# Antibody mutations at the surface of Immunity protein 51

The target is Immunity protein 51 from Methylobacteriaceae, possibly a single domain of it. The site combines helix and loop residues with the end of the chain, and the binder is an antibody Fv.

Target sequence: MAAGPSTDRETYAPFILGRSLLLVDPGLTAKAGIFRRRTGWIGNGYDWQSVATTVLTMRHPDMSGRIAFDSSADMFVARGDPADLIILAGAMRTAYHDDGLLTDVLSRAVLD

Starting Fv: VH: DVQLQESGPSLVKPSQTLSLTCSVTGDSVTSDVWSWIRKFPGNRLEYMGYVNNAGKANYNPSLKSRISITRDTSKNQYYLDLNSVTTEDTATYYCANRQFEYWGQGTLVTVSA VL: DIVLTQSPATLSVTPGNSVSLSCRASQSVKDILHWYQQKSHESPRLLIKYATELESGIPSRFRGRGRGTRFRLSINSVETEDFGMYFCQQIYDRPYTFGGGTKLEIK

Folding the sequences together gives this model.
Amino acid sequence: MAAGPSTDRETYAPFILGRSLLLVDPGLTAKAGIFRRRTGWIGNGYDWQSVATTVLTMRHPDMSGRIAFDSSADMFVARGDPADLIILAGAMRTAYHDDGLLTDVLSRAVLD
Amino acid sequence: DVQLQESGPSLVKPSQTLSLTCSVTGDSVTSDVWSWIRKFPGNRLEYMGYVNNAGKANYNPSLKSRISITRDTSKNQYYLDLNSVTTEDTATYYCANRQFEYWGQGTLVTVSA
Amino acid sequence: DIVLTQSPATLSVTPGNSVSLSCRASQSVKDILHWYQQKSHESPRLLIKYATELESGIPSRFRGRGRGTRFRLSINSVETEDFGMYFCQQIYDRPYTFGGGTKLEIK
């Protein structure tokens, strides 16, 4: 029976869902190879923010104005209401673990 | 097969705006991120900024109040405008794609009264 | 800004000998460091990307290594066409920066 904070961490791995949605190393750079197939992408925190922006535009346009970002080269950070972050965390985890989907999202993304 | 070519004046007076064009052939200006770089006398290189695949720019903070990078998709060109130049802006100016595999030949711009 | 410090400023070498050029970053840039060659009156030429990946068309006598803050470019058996300026560059974090360069010249 699933319960408690550790279930939430495992559910969205490698993203960490708390008051914010986070991606840090080693999960952050583990997908760098997919990013680097495209000109200008290196797979840093800013690039994962571009993935998040694209996912919101594609799948959750109503949410896009409610999500704020505070990413750096070393970290992806999204802030928003808990319910919105749960939806975003699920979408980001799905893109993370599906190389074809991540590639498609990047083909539509704007480099920040 | 991608080629970049800088064009613009070779001499600009202090306080004026330095304006350069980069013409891109063999690729669309909308399919990459396009940069401006300059090389000062003494071989120091400075990354000035870029315009991304959506037409939004990012600038070196040291230039932020003076620099503009824009593009024209119908002409397949992108541009550098550097306002309020001084003699310290004398440099060879290069355009390049984001991965720096393609560079223009460079154009020397001298800022002199 | 991430400062890249290249050393030595000038390196004199007899063709046929091997050399190694240093680039040190003021903070970690992971492997996001590139190397360029620039000869007089030419544009920079990309040699090595991501610290170790040889660019297509670059001779195998060029080799990059390093990660984090310390990087080296090696040229095994220098040829006469190798003389010129060498720059390192990071694109890990904004603003992107270059090293001050190393001049490779004939001894």

Numbering runs sequentially along each chain, rather than by an antibody convention. Initially, the heavy chain meets target T39, G40 and A109 through the terminal D112, while the light chain reaches D25, R36, I42, N44, Y46, A73, D74 and D112.

Structures and binding effects are all computed, not measured, with each outcome reflecting how a model rates the predicted interface. Each mutant is built on the working design, the best so far, and compared with it.

## Light-chain I91V

Light-chain I91, in CDR-L3, only grazes target I42. After I91V, predicted affinity is about the same. Valine keeps that marginal contact, suggesting that the extra carbon contributes little. I91 stays.

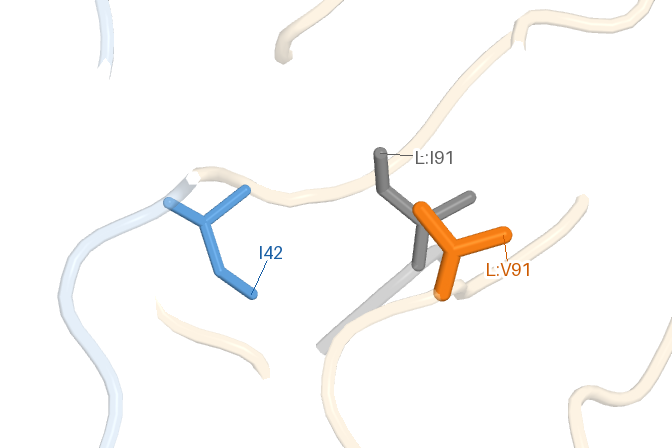
Light-chain I91V beside target I42, with the old side chain gray, the new one orange and target residues blue. These views use one predicted model apiece and draw its polar contacts as dashes; some don't hold up in repeat predictions, and the text doesn't count them.

## Heavy-chain N53Q

Heavy-chain N53, in CDR-H2, hydrogen-bonds to the backbone of target A109 and L111. The model estimates that N53Q boosts binding, and it enters the working design. The longer glutamine gives up both bonds and merely brushes target V110 and L111, so the contacts do not explain the gain.

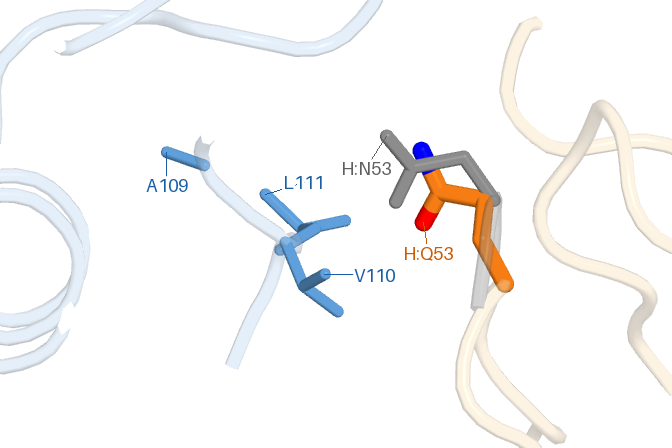
Heavy-chain N53Q with target A109, V110 and L111.

## Heavy-chain Q99P

Heavy-chain Q99, in CDR-H3, rests against target T39. Introducing Q99P is expected to lower binding. Proline keeps the contact, so the cost may come from its constrained backbone or the loss of a polar side chain. Q99 is retained.

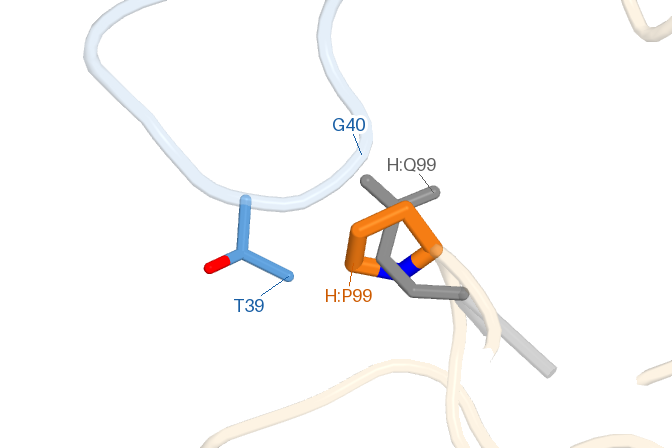
Heavy-chain Q99P near target T39 and G40.

## Light-chain I32L

Light-chain I32, in CDR-L1, makes a hydrophobic contact with target I42. The I32L mutant roughly keeps the predicted strength of the working design. Leucine still meets I42, which may be what matters, although hydrogen bonds from light-chain Y92 to target N44 and light-chain D93 to target Y46 disappear. I32 stays.

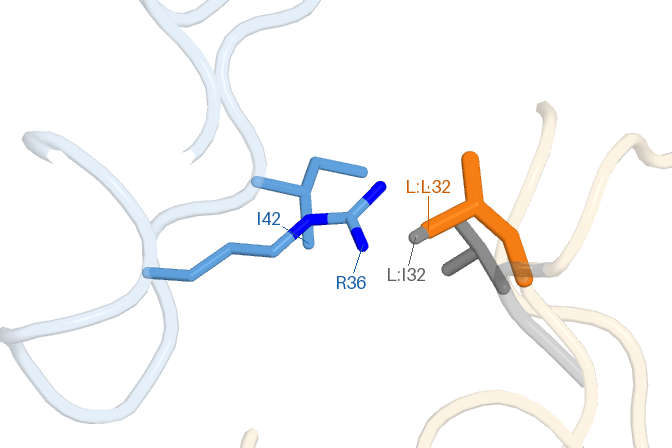
Light-chain I32L with target R36 and I42.

## Light-chain D31L

Light-chain D31, also in CDR-L1, forms a salt bridge with target R36. After D31L, predicted affinity is lower. Leucine finds no stable partner on the target, and losing the charge pair is the likely cost. The aspartate is kept.

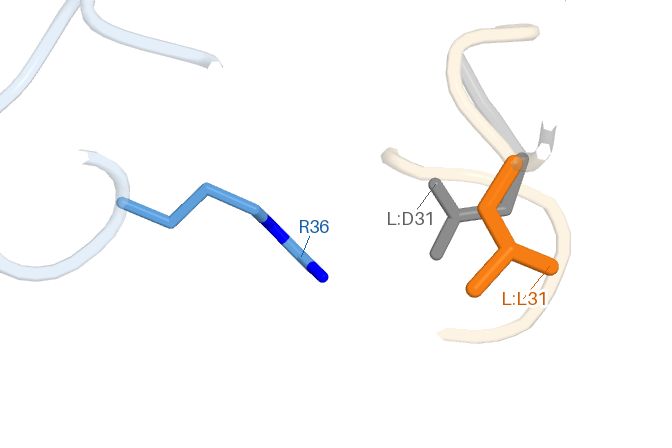
Light-chain D31L beside target R36.

## Light-chain R94Y

Light-chain R94, in CDR-L3, lies against target Y46 and holds target D112 through a salt bridge and a hydrogen bond to its backbone. The model estimates that R94Y greatly diminishes binding. It cannot place this mutant reliably, so new contacts are unknown, but a neutral ring cannot replace the charge pairing. R94 remains.

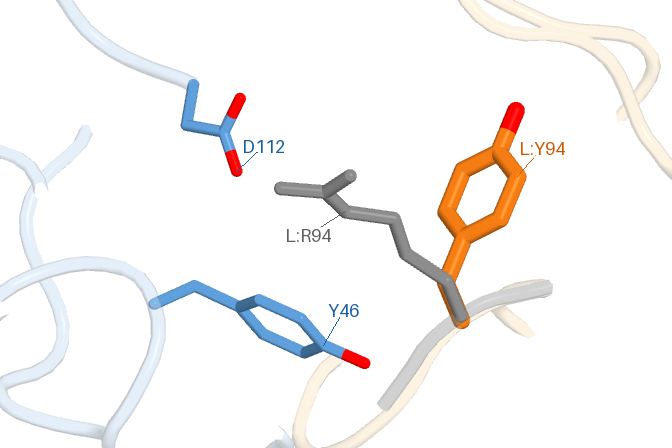
Light-chain R94Y with target Y46 and D112.

## Light-chain I32R

This mutation puts a charged side chain where light-chain I32 meets target I42. Introducing I32R is expected to lower binding sharply, and I32 is kept. The mutant's binding geometry is too uncertain to interpret, though a long, positive side chain plausibly fits poorly between hydrophobic I42 and positive target R36.

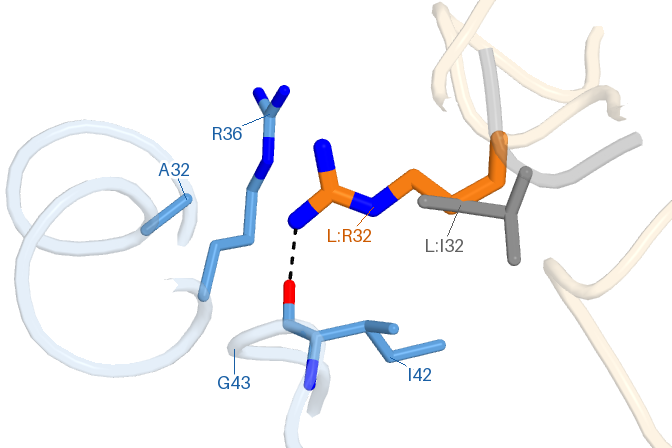
Light-chain I32R among target A32, R36, I42 and G43.

## Heavy-chain Y50H

Heavy-chain Y50, in CDR-H2, leans on target D112 and hydrogen-bonds to its backbone. The Y50H mutant gains predicted strength and becomes the working design, alongside Q53.

Histidine keeps the hydrogen bond with a smaller ring. Heavy-chain N58 gains a bond to the D112 backbone, heavy-chain Q53 settles against target V110, and light-chain D93 bonds to the backbone of target A73, while light-chain Y50 loses contact with target I42. The smaller ring may let neighboring residues fit better around the target's tail.

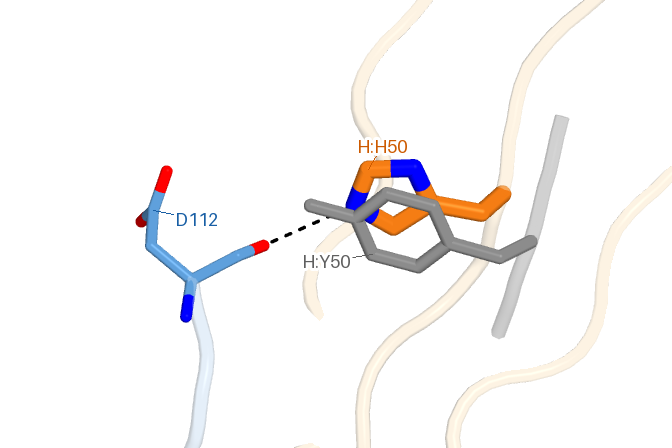
Heavy-chain Y50H beside target D112.

## Heavy-chain R98S

Heavy-chain R98, in CDR-H3, lies against target L111 in the working design. After R98S, predicted affinity is essentially unchanged. Serine makes no lasting target contact, which suggests that the arginine's packing is dispensable here. With no gain, R98 stays.

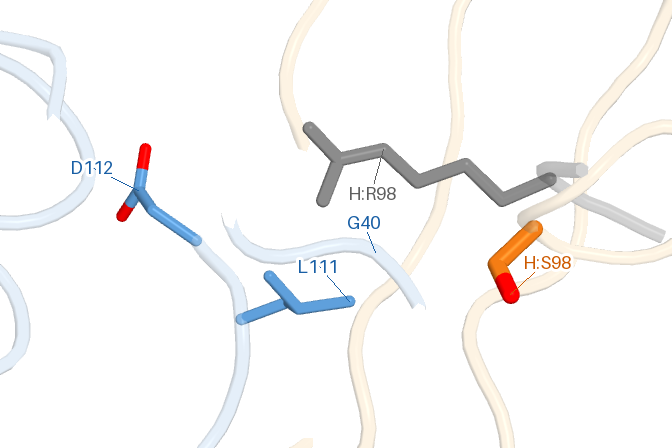
Heavy-chain R98S near target G40, L111 and D112.

## Light-chain I32V

Valine shortens light-chain I32, the partner of target I42, by one carbon. The model estimates that I32V leaves binding about the same. Valine still reaches I42, so, as with leucine, aliphatic character seems to matter more than exact shape. I32 is retained.

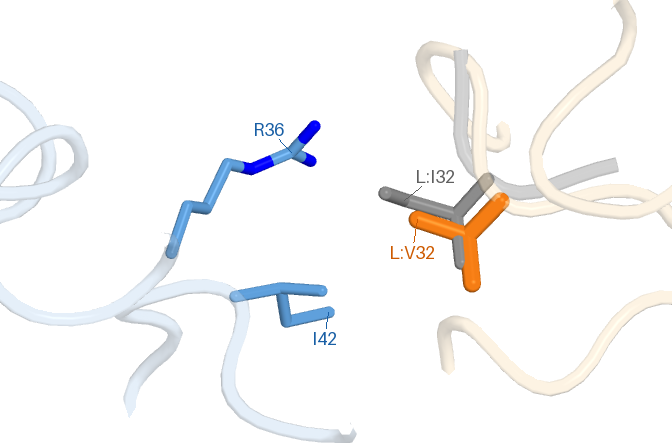
Light-chain I32V with target R36 and I42.

## Heavy-chain A54Y

Heavy-chain A54, in CDR-H2, makes only glancing contact with target V110. Introducing A54Y is expected to lower binding. Both the tyrosine and heavy-chain N52 now press against V110, but light-chain R94 loses its packing against target D112. The bulky ring may shift the tail away from a more useful contact. A54 stays.

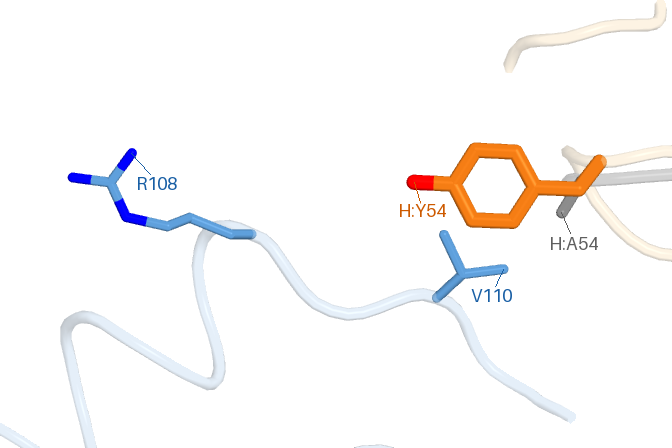
Heavy-chain A54Y near target R108 and V110.

## Light-chain R94L

Light-chain R94 contacts target Y46 and D112, with both a salt bridge and a hydrogen bond to the latter. The R94L mutant loses a great deal of predicted strength and is set aside. Leucine preserves only the Y46 contact. Together with the tyrosine result, this suggests that the position needs arginine's charge and hydrogen bonding as well as bulk.

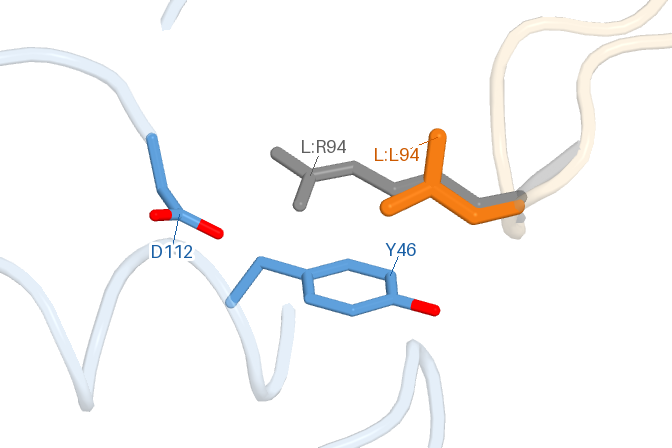
Light-chain R94L with target Y46 and D112.

## Heavy-chain V33L

Heavy-chain V33, in CDR-H1, sits against target L111. After V33L, predicted affinity is about the same. Leucine only skims target L111 and D112, so its added size apparently brings no better fit. V33 remains.

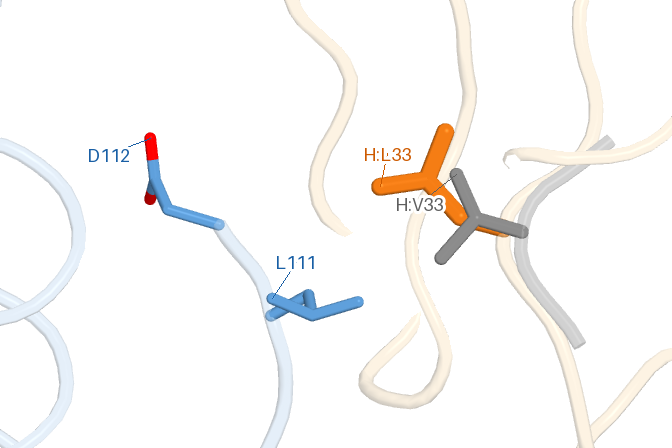
Heavy-chain V33L beside target L111 and D112.

## Light-chain Y92W

Light-chain Y92, in CDR-L3, touches target A73, hydrogen-bonds to target D74, and bonds through its backbone to target N44. The model estimates that Y92W boosts binding, so it joins Q53 and H50 in the working design.

Tryptophan keeps both hydrogen bonds and spreads across target T29, I42, N44, A73 and D74. Light-chain Y50 also gains contact with target R36. The broader packing probably outweighs two side effects: light-chain D93 approaches the like-charged D74, and heavy-chain Q53 loses its packing against target V110.

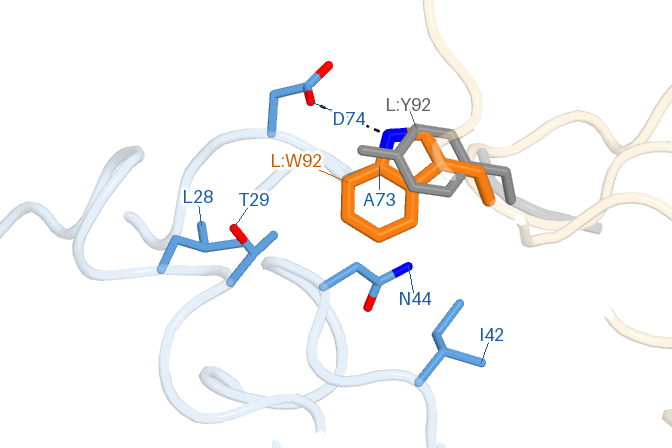
Light-chain Y92W among target L28, T29, I42, N44, A73 and D74.

## Heavy-chain N52Y

Heavy-chain N52, in CDR-H2, hydrogen-bonds to the backbone of target L111. Introducing N52Y is expected to lower binding substantially, so N52 is kept.

Tyrosine drops that bond and lies against target D112. The salt bridge from heavy-chain K56 to D112 disappears, as does the bond from light-chain D93 to target A73. Heavy-chain Q53 and R98 regain packing against the tail, but this apparently cannot replace the polar contacts.

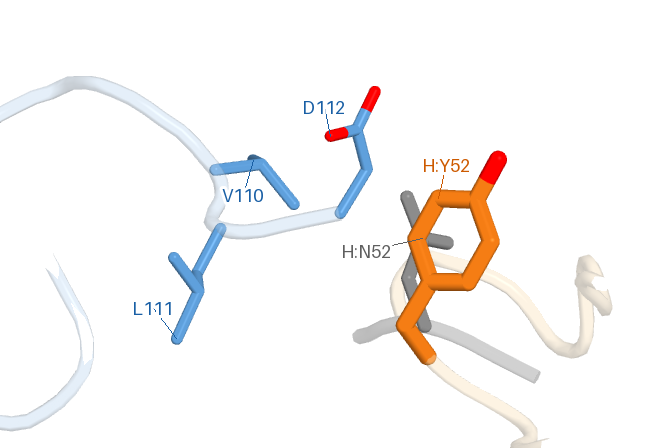
Heavy-chain N52Y with target V110, L111 and D112.

## Light-chain I32R alongside W92

Light-chain I32 still contacts target I42, now in a design carrying heavy-chain H50 and light-chain W92. The I32R mutant again loses much of the working design's predicted strength. Arginine reaches I42 but sits close to target R36, and light-chain Y50 loses its R36 contact. Charge repulsion is a likely cause, consistent with the tolerance for neutral leucine and valine. I32 stays.

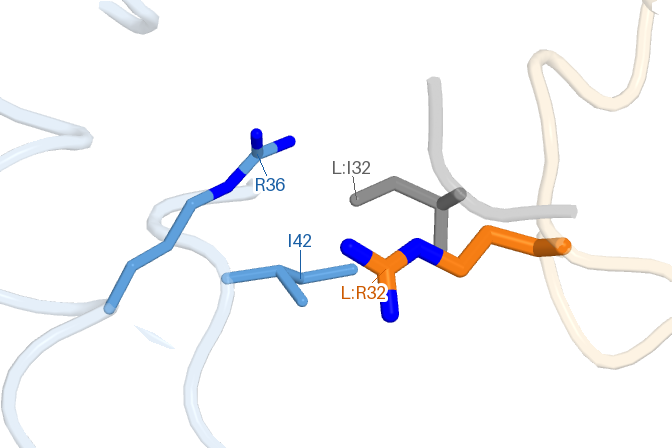
Light-chain I32R beside target R36 and I42.

## The resulting design

The best design carries heavy-chain N53Q and Y50H with light-chain Y92W. Its predicted binding is far better than that of the starting Fv, and its interface is modelled with confidence.

Final Fv: VH: DVQLQESGPSLVKPSQTLSLTCSVTGDSVTSDVWSWIRKFPGNRLEYMGHVNQAGKANYNPSLKSRISITRDTSKNQYYLDLNSVTTEDTATYYCANRQFEYWGQGTLVTVSA VL: DIVLTQSPATLSVTPGNSVSLSCRASQSVKDILHWYQQKSHESPRLLIKYATELESGIPSRFRGRGRGTRFRLSINSVETEDFGMYFCQQIWDRPYTFGGGTKLEIK

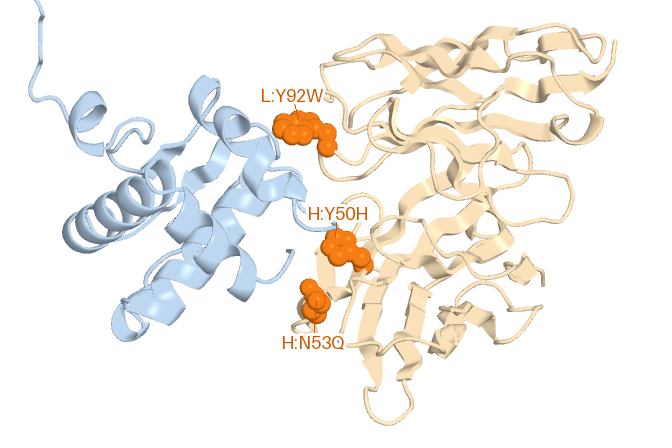
The whole final complex, with the target pale blue, the binder pale orange and side chains that differ from the start as orange spheres.

## What this target wants from a binder

The predictions favor a polar grip on the target's tail. Light-chain R94 and heavy-chain K56 pair with D112, while compact heavy-chain H50 and N52 hydrogen-bond to the backbone of D112 and L111. Glutamine is preferred to asparagine at heavy-chain 53, for unclear reasons.

Around target I42, they favor tryptophan at light-chain 92, a modest aliphatic residue at light-chain 32, and an acid at light-chain 31 to meet target R36. Light-chain K30 pairs with target D25 and D74, though its contribution is untested. Light-chain 91 and heavy-chain 33 and 98 tolerate the substitutions tried.

The modelled results argue against neutral replacements for light-chain R94 or D31, arginine at light-chain 32, proline at heavy-chain 99, and bulky rings at heavy-chain 52 or 54. Added packing appears most useful when it preserves the surrounding hydrogen bonds and charge pairs.